# Mutational analysis of a nanobody designed against the S4 domain protein YaaA

Target, YaaA from Bacillota: MAKHEIKGTQAVLFTCFCGIIYLIGHRQERTLTMIKIDTEFITLGQLLKMTDWISSGGEAKLAVKELKITVNGEKEDRRGRKLYPGDQISIEDKRYTIER

Starting nanobody (VHH): QVQLVESGGGLVQAGDSLRLSCAASGLTLSRYEMGWFRQAPGREREFVASIRIPSGRTYGTDSVKGRFAISRDNAKNTMYLQMNSLKPEDTAVYYCAADLSRDDDGPYKYWGQGTQVTVSS

The predicted pose of the binder on its target:
Amino acid sequence: MAKHEIKGTQAVLFTCFCGIIYLIGHRQERTLTMIKIDTEFITLGQLLKMTDWISSGGEAKLAVKELKITVNGEKEDRRGRKLYPGDQISIEDKRYTIER
Amino acid sequence: QVQLVESGGGLVQAGDSLRLSCAASGLTLSRYEMGWFRQAPGREREFVASIRIPSGRTYGTDSVKGRFAISRDNAKNTMYLQMNSLKPEDTAVYYCAADLSRDDDGPYKYWGQGTQVTVSS
Repeated sequence: MAKHEIKGTQAVLFTCFCGIIYLIGHRQERTLTMIKIDTEFITLGQLLKMTDWISSGGEAKLAVKELKITVNGEKEDRRGRKLYPGDQISIEDKRYTIER
Repeated sequence: QVQLVESGGGLVQAGDSLRLSCAASGLTLSRYEMGWFRQAPGREREFVASIRIPSGRTYGTDSVKGRFAISRDNAKNTMYLQMNSLKPEDTAVYYCAADLSRDDDGPYKYWGQGTQVTVSS
């Protein structure tokens, strides 16, 4: 029954591990991290270091090609990609936005 | 051999508009970024606006937001900066620049010679 399934779906999602479902569906951005920058932009390699995806800048060239990365929905595999305030970056299952 | 040539600068009065053009040649990459920078006498060169190719996504620095608009004509390989409501503070040499987003390059490697914009009060 559609009403029962809709209620069950929302209730199960909401009540089934409230923390998990709460994180997934409630705010639409439960994994979103805001990255504050002092400059007009940073590079994707810098973001990878700031977010601890890599330990050093030397790792960035390989990491950008092995990780699933998009910028504003566009696949990106170059560490020099510039990231401006308002850009949305996805690295694997994590999401980031740039703020100045 | 990437070459960028700016044009459209000049002397105008506060409140006027100007449109700068940047003619690009030698660009063979399908994905890259172009931008405008400016440098007033005695100041550091500062970022003004950029556009990502081919998506067309743009960004402009806060001081020109709402007044300047960057755009590109793909058919002509020409980038534009429409400058409206000009202020004396906008007086500077304006540079066109290109970033080909290669792994070994810095953010902007290719630059034009600049075009002077002077806004009198």

The site lay mostly in the target's loops. It included E40 and F41, a highly charged stretch from E74 to K82, and the neighbouring Y84, and it extended to the strand residues G86 and D87. The nanobody met this surface with all three CDRs and the framework residues F47 and T61. Numbering is sequential along each chain, with no antibody scheme applied.

All structures and binding effects described here were computed, not measured. Every mutation was made in the binder, and each design was built from and compared with the best one so far, termed the incumbent.

## Design 1: R57H

R57, in CDR2, lay against the target's N72, hydrogen-bonded to the backbone of G86 and formed a salt bridge with D87. Mutation to histidine was predicted to destabilize the complex and was not kept. No reliable binding mode emerged. Histidine is shorter than arginine and mostly neutral, so it probably could not reproduce these interactions.

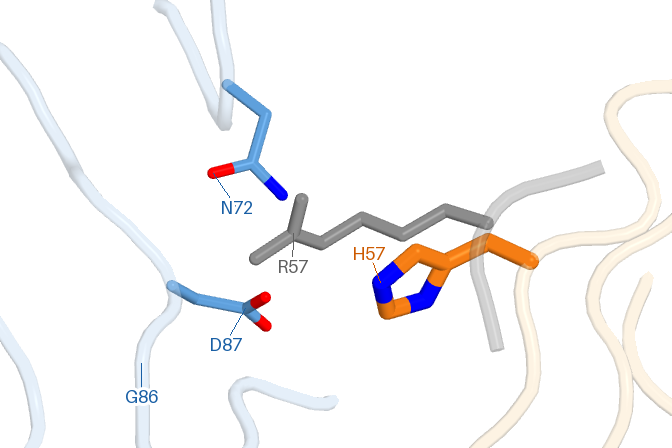
R57H beside the target's N72, G86 and D87, with the old side chain in gray, the new one in orange and target residues in blue. Only one of the repeated predictions is pictured each time, with dashes for its possible hydrogen bonds; some don't hold up in repeat predictions, and the text doesn't count them.

## Design 2: Y108F

Y108, in CDR3, rested on the target's K82 and hydrogen-bonded to Y84. Removing its hydroxyl with Y108F helped predicted binding, and this design became the incumbent.

F108 kept the K82 contact without the hydrogen bond, while the binder's S101 gained packing against the target's R78. The ring therefore seemed to be the useful part. A partly buried hydroxyl may cost more to strip of water than it repays, particularly as the binder's E33 and S50 already offered Y84 polar partners.

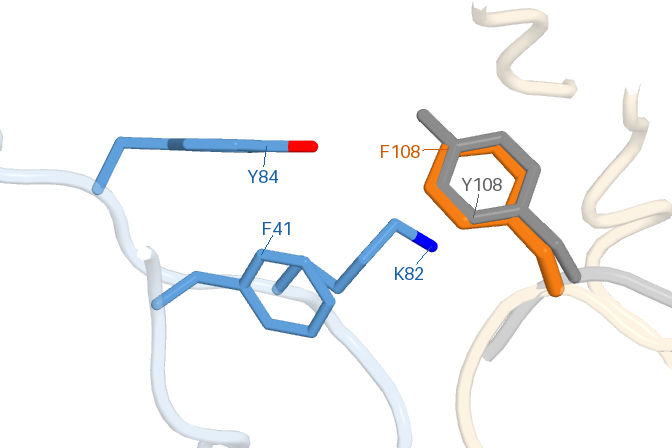
Y108F with the target's F41, K82 and Y84.

## Design 3: E33T and Y59N

In the incumbent, E33 of CDR1 touched the target's K82 and Y84, forming a salt bridge with the first and a hydrogen bond with the second. Y59 of CDR2 lay against Y84 and D87 and hydrogen-bonded to D87. The E33T/Y59N variant was predicted to bind far worse and was discarded.

Its position on the target was uncertain. A charge and an aromatic ring had been removed together, and either loss could have been responsible.

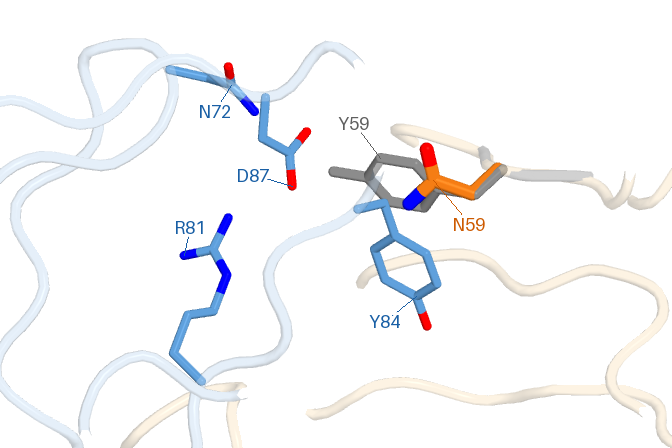
Y59N overlaid on the earlier design's pose, near the target's N72, R81, Y84 and D87.

## Design 4: S50A and S101V

S50, in CDR2, hydrogen-bonded to the target's Y84, and S101, in CDR3, leaned on R78. They were changed to alanine and valine, respectively. A large impairment of predicted binding followed, and the incumbent stood.

No dependable complex was obtained. Alanine cannot make the side-chain hydrogen bond, and branched valine may have crowded R78, but the two effects could not be separated.

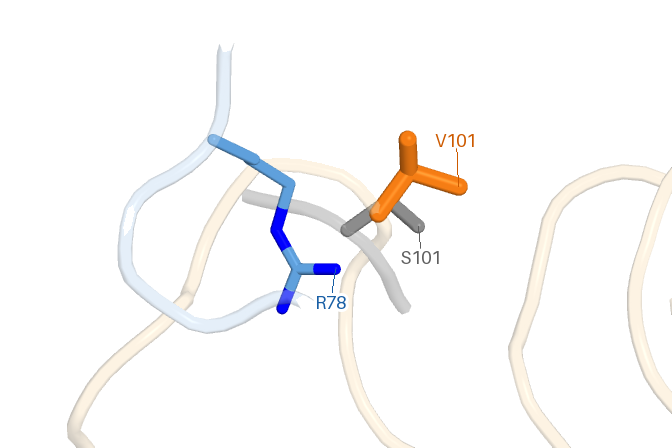
S101V superimposed on the earlier design's pose, beside the target's R78.

## Design 5: S50D

This design replaced only S50, the hydrogen-bond partner of the target's Y84, with aspartate. The mutation was computed to destabilize the complex severely and was dropped.

The binder had no well-defined placement. Although aspartate can accept a hydrogen bond, its added bulk and charge probably suited this position poorly, with the binder's acidic E33 also engaging Y84.

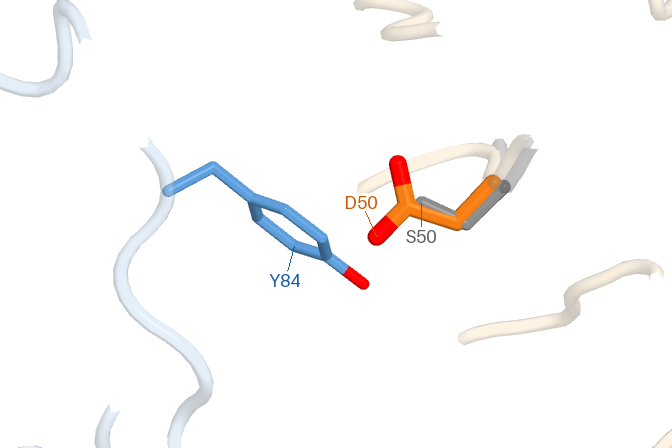
S50D placed on the earlier design's pose, with the target's Y84.

## Design 6: D104Y

D104, in CDR3, only grazed the target's K61 and R79. Tyrosine here hurt predicted binding greatly and was not retained.

The model settled on no clear arrangement, and the slight original contacts did not explain so large an effect. The aspartate may have supported the loop's shape or complemented the nearby positive charge.

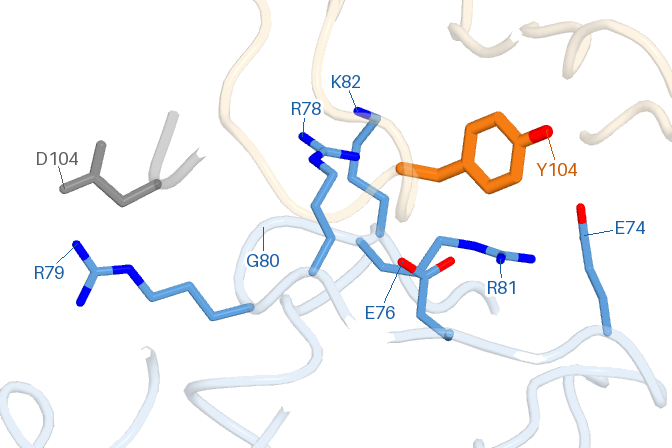
D104Y overlaid on the earlier design's pose, near target residues including R78, R79, G80 and R81.

## Design 7: Y59G

Y59G removed the CDR2 side chain that lay against the target's Y84 and D87 and hydrogen-bonded to the latter. The variant was expected to bind much more weakly, leaving the incumbent in place.

It could not be positioned reliably. Glycine probably left a gap beside Y84 and may also have loosened the binder's backbone.

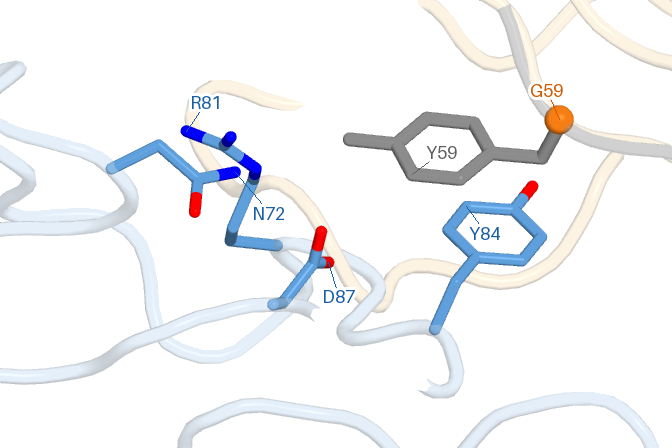
Y59G on the earlier design's pose, with the target's N72, R81, Y84 and D87.

## Design 8: S50P and S101N

The serines contacting the target's Y84 and R78 were changed to proline at 50 and asparagine at 101. The predicted consequence was a severe impairment, and neither mutation was kept.

No trustworthy binding geometry resulted. Proline lacks both a hydroxyl and a backbone NH and could have distorted the start of CDR2, although S101N may also have contributed.

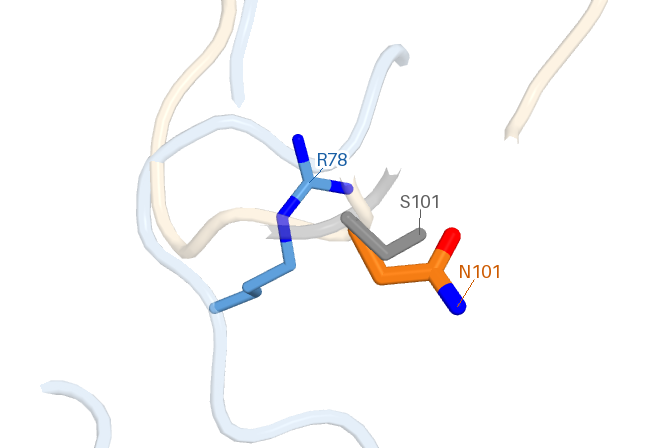
S101N superimposed on the earlier design's pose, next to the target's R78.

## Design 9: S50N and D105L

S50N altered the hydrogen-bond partner of the target's Y84, while D105L replaced a CDR3 residue in marginal contact with G80. Together they strongly destabilized the modelled complex and were rejected.

The binding mode was again unresolved. Every replacement of S50 had appeared in a much poorer design, suggesting a need for a small hydroxyl side chain, though only S50D was tested alone. The role of D105L remained unknown.

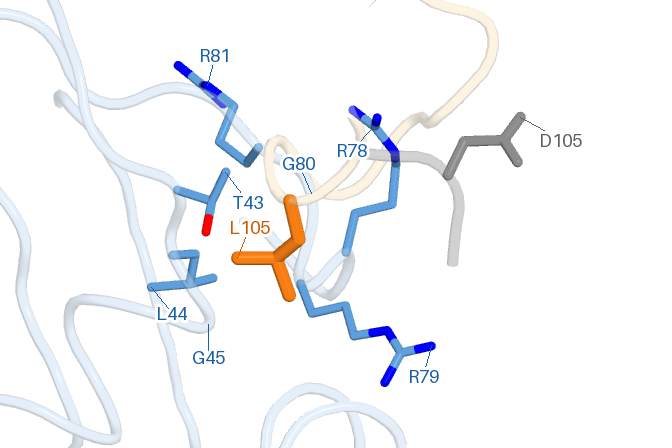
D105L laid onto the earlier design's pose, near target residues including T43, R79 and G80.

## Design 10: R31E and R52M

R31, in CDR1, brushed the target's E74 and K75. R52, in CDR2, formed salt bridges with E74 and E76, but also lay against R81 and close to the like charge of R78. R31E with R52M hurt predicted binding badly, and the incumbent was unchanged.

No credible complex was found. Losing both arginines and adding a carboxylate may have left the target's acidic pair without a partner, but neither mutation was tested alone.

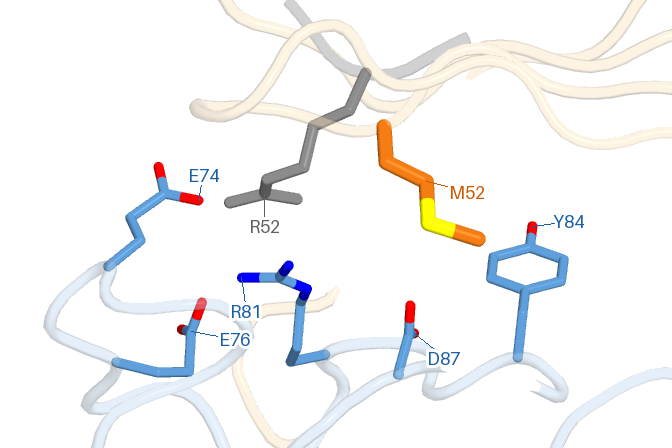
R52M overlaid on the earlier design's pose, with target residues including E74, E76 and R81.

## Design 11: D99Q

D99, in CDR3, formed salt bridges with the target's R78 and K82. The glutamine variant was predicted to bind far worse and was set aside.

Its orientation on the target was undetermined. Glutamine is neutral and longer than aspartate, so both charge and fit could have suffered.

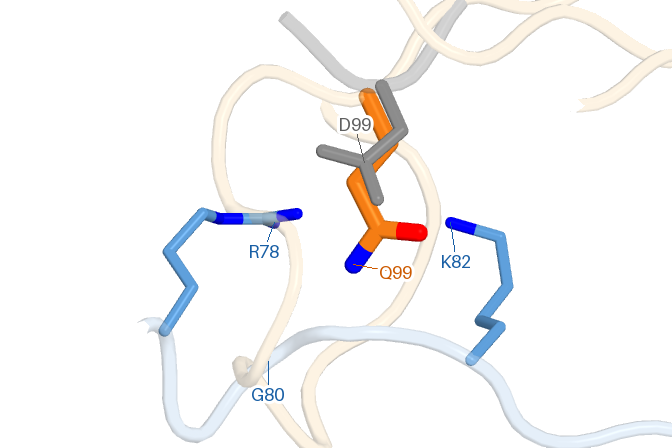
D99Q on the earlier design's pose, with the target's R78, G80 and K82.

## Design 12: D99N

D99N neutralized the same partner of the target's R78 and K82 while nearly preserving its shape. A large impairment was predicted, and the mutation was not adopted.

This design also lacked a dependable placement. Because size had hardly changed, the result pointed to the negative charge as important at this position.

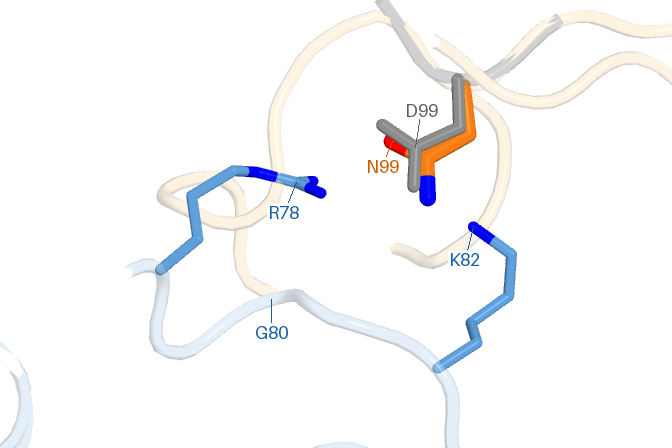
D99N superimposed on the earlier design's pose, near the target's R78, G80 and K82.

## Design 13: Y59H

Histidine replaced Y59, whose contacts were with the target's Y84 and D87. The predicted stability of the complex was about unchanged, and the incumbent kept its tyrosine.

H59 still lay against Y84 but lost both packing and hydrogen bonding to D87. Elsewhere, the binder's R31 gained a hydrogen bond to the backbone of the target's K75. A polar ring beside Y84 apparently sufficed, perhaps helped by that new bond.

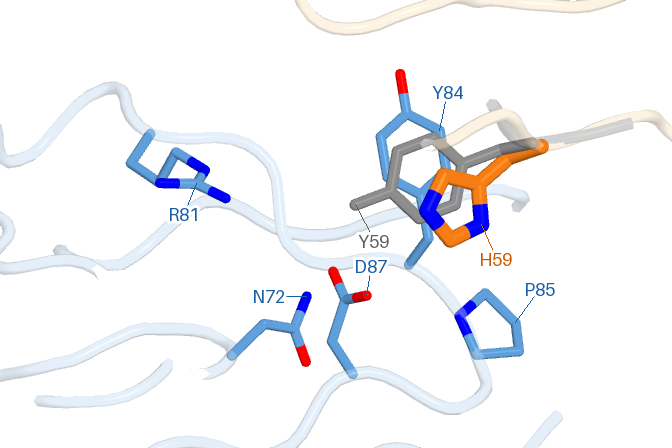
Y59H with the target's N72, R81, Y84, P85 and D87.

## Design 14: D99E

D99E kept the charge that paired with the target's R78 and K82 but extended it by one methylene. This hurt predicted binding, though less than either amide had, and it was not carried forward.

The arrangement of the complex remained doubtful. The series suggested that charge mattered most, but that the short reach of aspartate also counted.

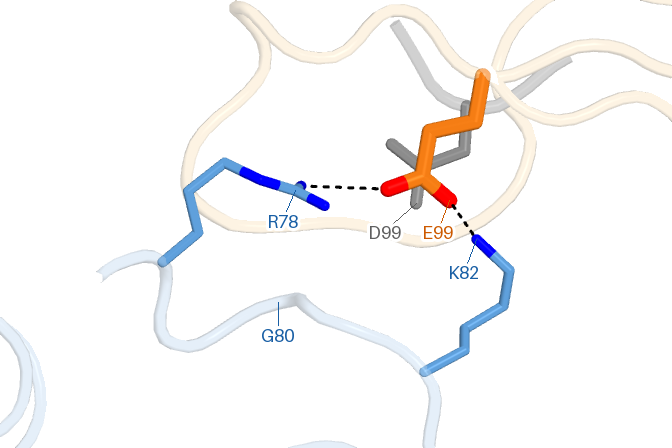
D99E beside the target's R78, G80 and K82.

## Design 15: E33D

E33D shortened the CDR1 carboxylate that formed a salt bridge with the target's K82 and a hydrogen bond with Y84. The variant was computed to bind much worse and was discarded.

No convincing docked structure emerged. With charge conserved, the likeliest explanation was that glutamate's length was needed to reach both partners.

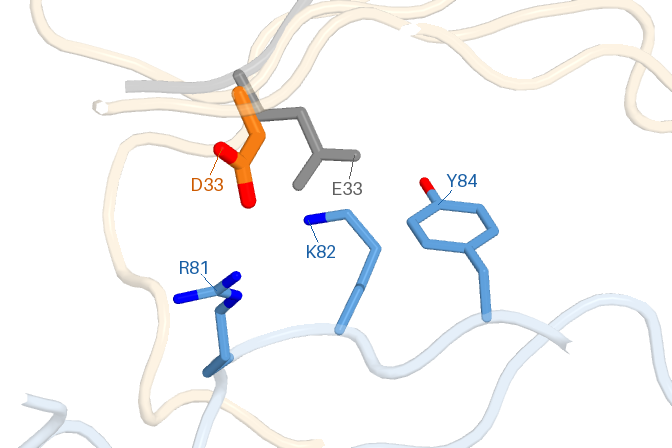
E33D laid onto the earlier design's pose, with the target's R81, K82 and Y84.

## Design 16: L29S and R102D

L29, in CDR1, had no persistent contact with the target, and R102, in CDR3, only skimmed the target's R78. They were changed to serine and aspartate, respectively. An enhancement of predicted binding followed, and both mutations entered the new incumbent.

S29 likewise made no lasting contact, and D102 remained at the fringe of R78. The binder's R31, however, gained a salt bridge with the target's E76 while approaching the like-charged R78, and the binder's R52 lost its bridges to E74 and E76. Reversing a charge near R78 may have eased repulsion, or S29 may have let CDR1 shift. Neither mutation could be credited alone.

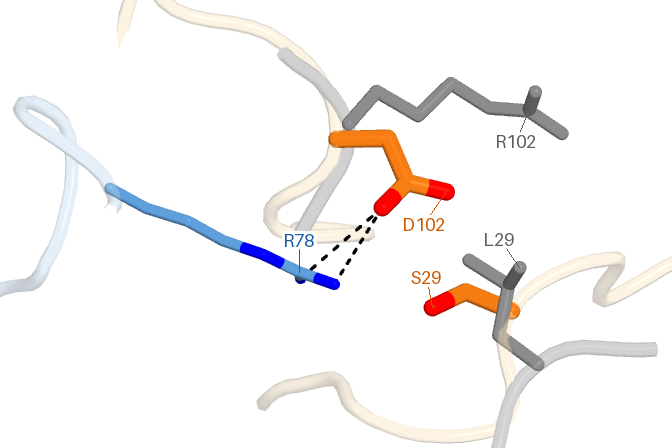
R102D and L29S, shown with the target's R78.

## Design 17: R31S and D99E

In the new incumbent, R31 paired with the target's E76 and lay against R78 despite their like charges, while D99 paired with K82. R31S with D99E was predicted to destabilize the complex greatly and was rejected.

S31 made no consistent target contact, whereas E99 kept the K82 salt bridge. Loss of the R31 interactions was a plausible cause, but D99E had been unfavorable by itself earlier and may have shared responsibility.

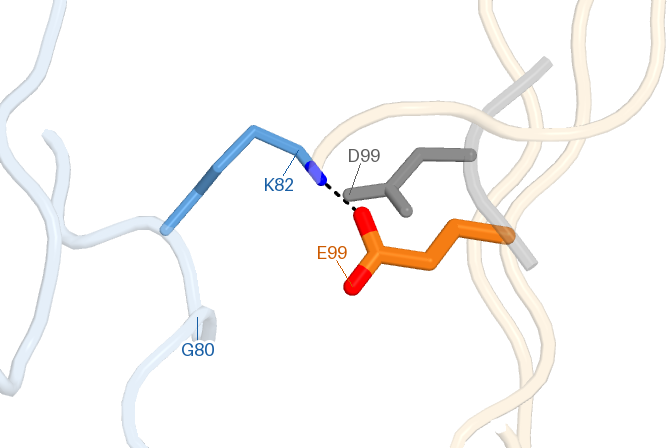
D99E with the target's G80 and K82.

## Design 18: Y59F

Y59F kept the ring that lay against the target's Y84 and D87 but removed the hydroxyl bonded to D87. It hurt predicted binding severely, and the incumbent was retained.

The variant had no reliable binding mode. Loss of the D87 bond was an incomplete explanation, since histidine had lost it without penalty in an earlier background. The position may instead favor a ring bearing a polar group.

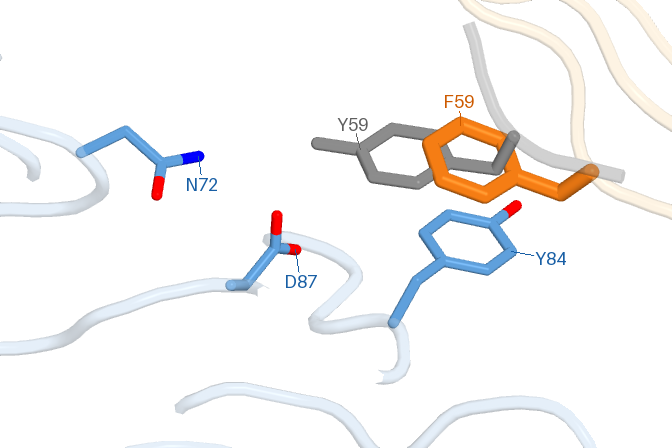
Y59F near the target's N72, Y84 and D87.

## Design 19: R52Y

R52 no longer had its salt bridges and remained pressed against the target's similarly charged R81. The tyrosine variant was predicted to bind far better and became the incumbent.

Y52 kept the packing on R81 and hydrogen-bonded to both R78 and R81. The binder's R31 gained a salt bridge with the target's D77 and a backbone hydrogen bond involving R78. The binder's S50 added packing against Y84, while Y59 lost its D87 contacts. Tyrosine probably relieved charge repulsion while offering the arginines a flat face and a polar hydroxyl.

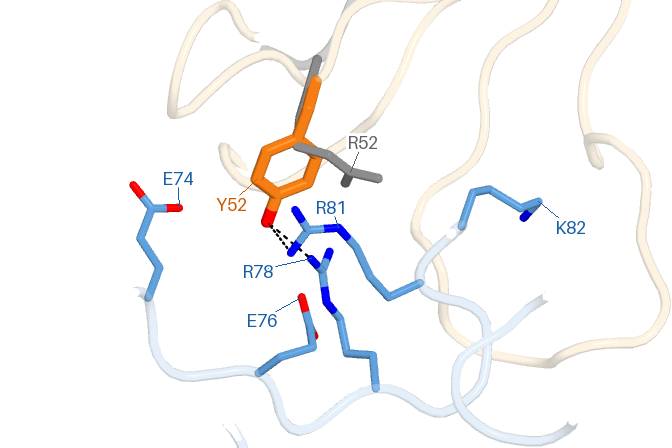
R52Y with the target's E74, E76, R78, R81 and K82.

## Final design

Design 19 was the best overall, carrying L29S, R52Y, R102D and Y108F. It was predicted to bind far better than the starting nanobody, and its interface was modelled with confidence.

Final sequence: QVQLVESGGGLVQAGDSLRLSCAASGLTSSRYEMGWFRQAPGREREFVASIYIPSGRTYGTDSVKGRFAISRDNAKNTMYLQMNSLKPEDTAVYYCAADLSDDDDGPFKYWGQGTQVTVSS

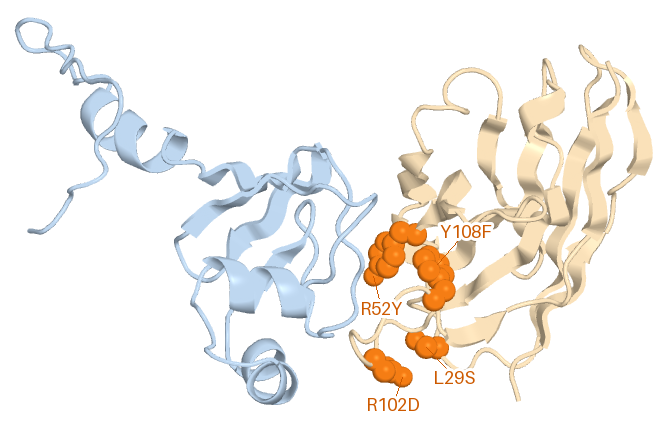
The whole final complex, with the target in pale blue, the binder in pale orange and side chains that differ from the start as orange spheres.

## What the target wants from a binder

The predictions favored a precise fit around the target's K82 and Y84. On the binder, this meant glutamate at 33, aspartate at 99 and serine at 50, with a polar ring at 59, where histidine could stand in for tyrosine. Phenylalanine was preferred to tyrosine at 108 and finally lay against the target's F41 and K82. The framework residues F47 and T61 also contacted the target around E40 but were never varied.

Elsewhere, the predictions favored matching local charge. Arginine suited binder position 57, opposite the target's D87, and probably 31, opposite E76 and D77. Beside the target's R78 and R81, tyrosine at 52 was much preferred to arginine once R31 had engaged E76. Serine at 29 and aspartate at 102 were supported only as a pair, and serine at 101, which lay against the target's R78, G80 and R81, was never replaced alone.

The predictions argued against neutralizing D99, changing the length of either key carboxylate, putting aspartate at 50, and stripping the ring or its polarity from 59. They also disfavored tyrosine at 104, a reminder that a residue with few target contacts is not necessarily free to change.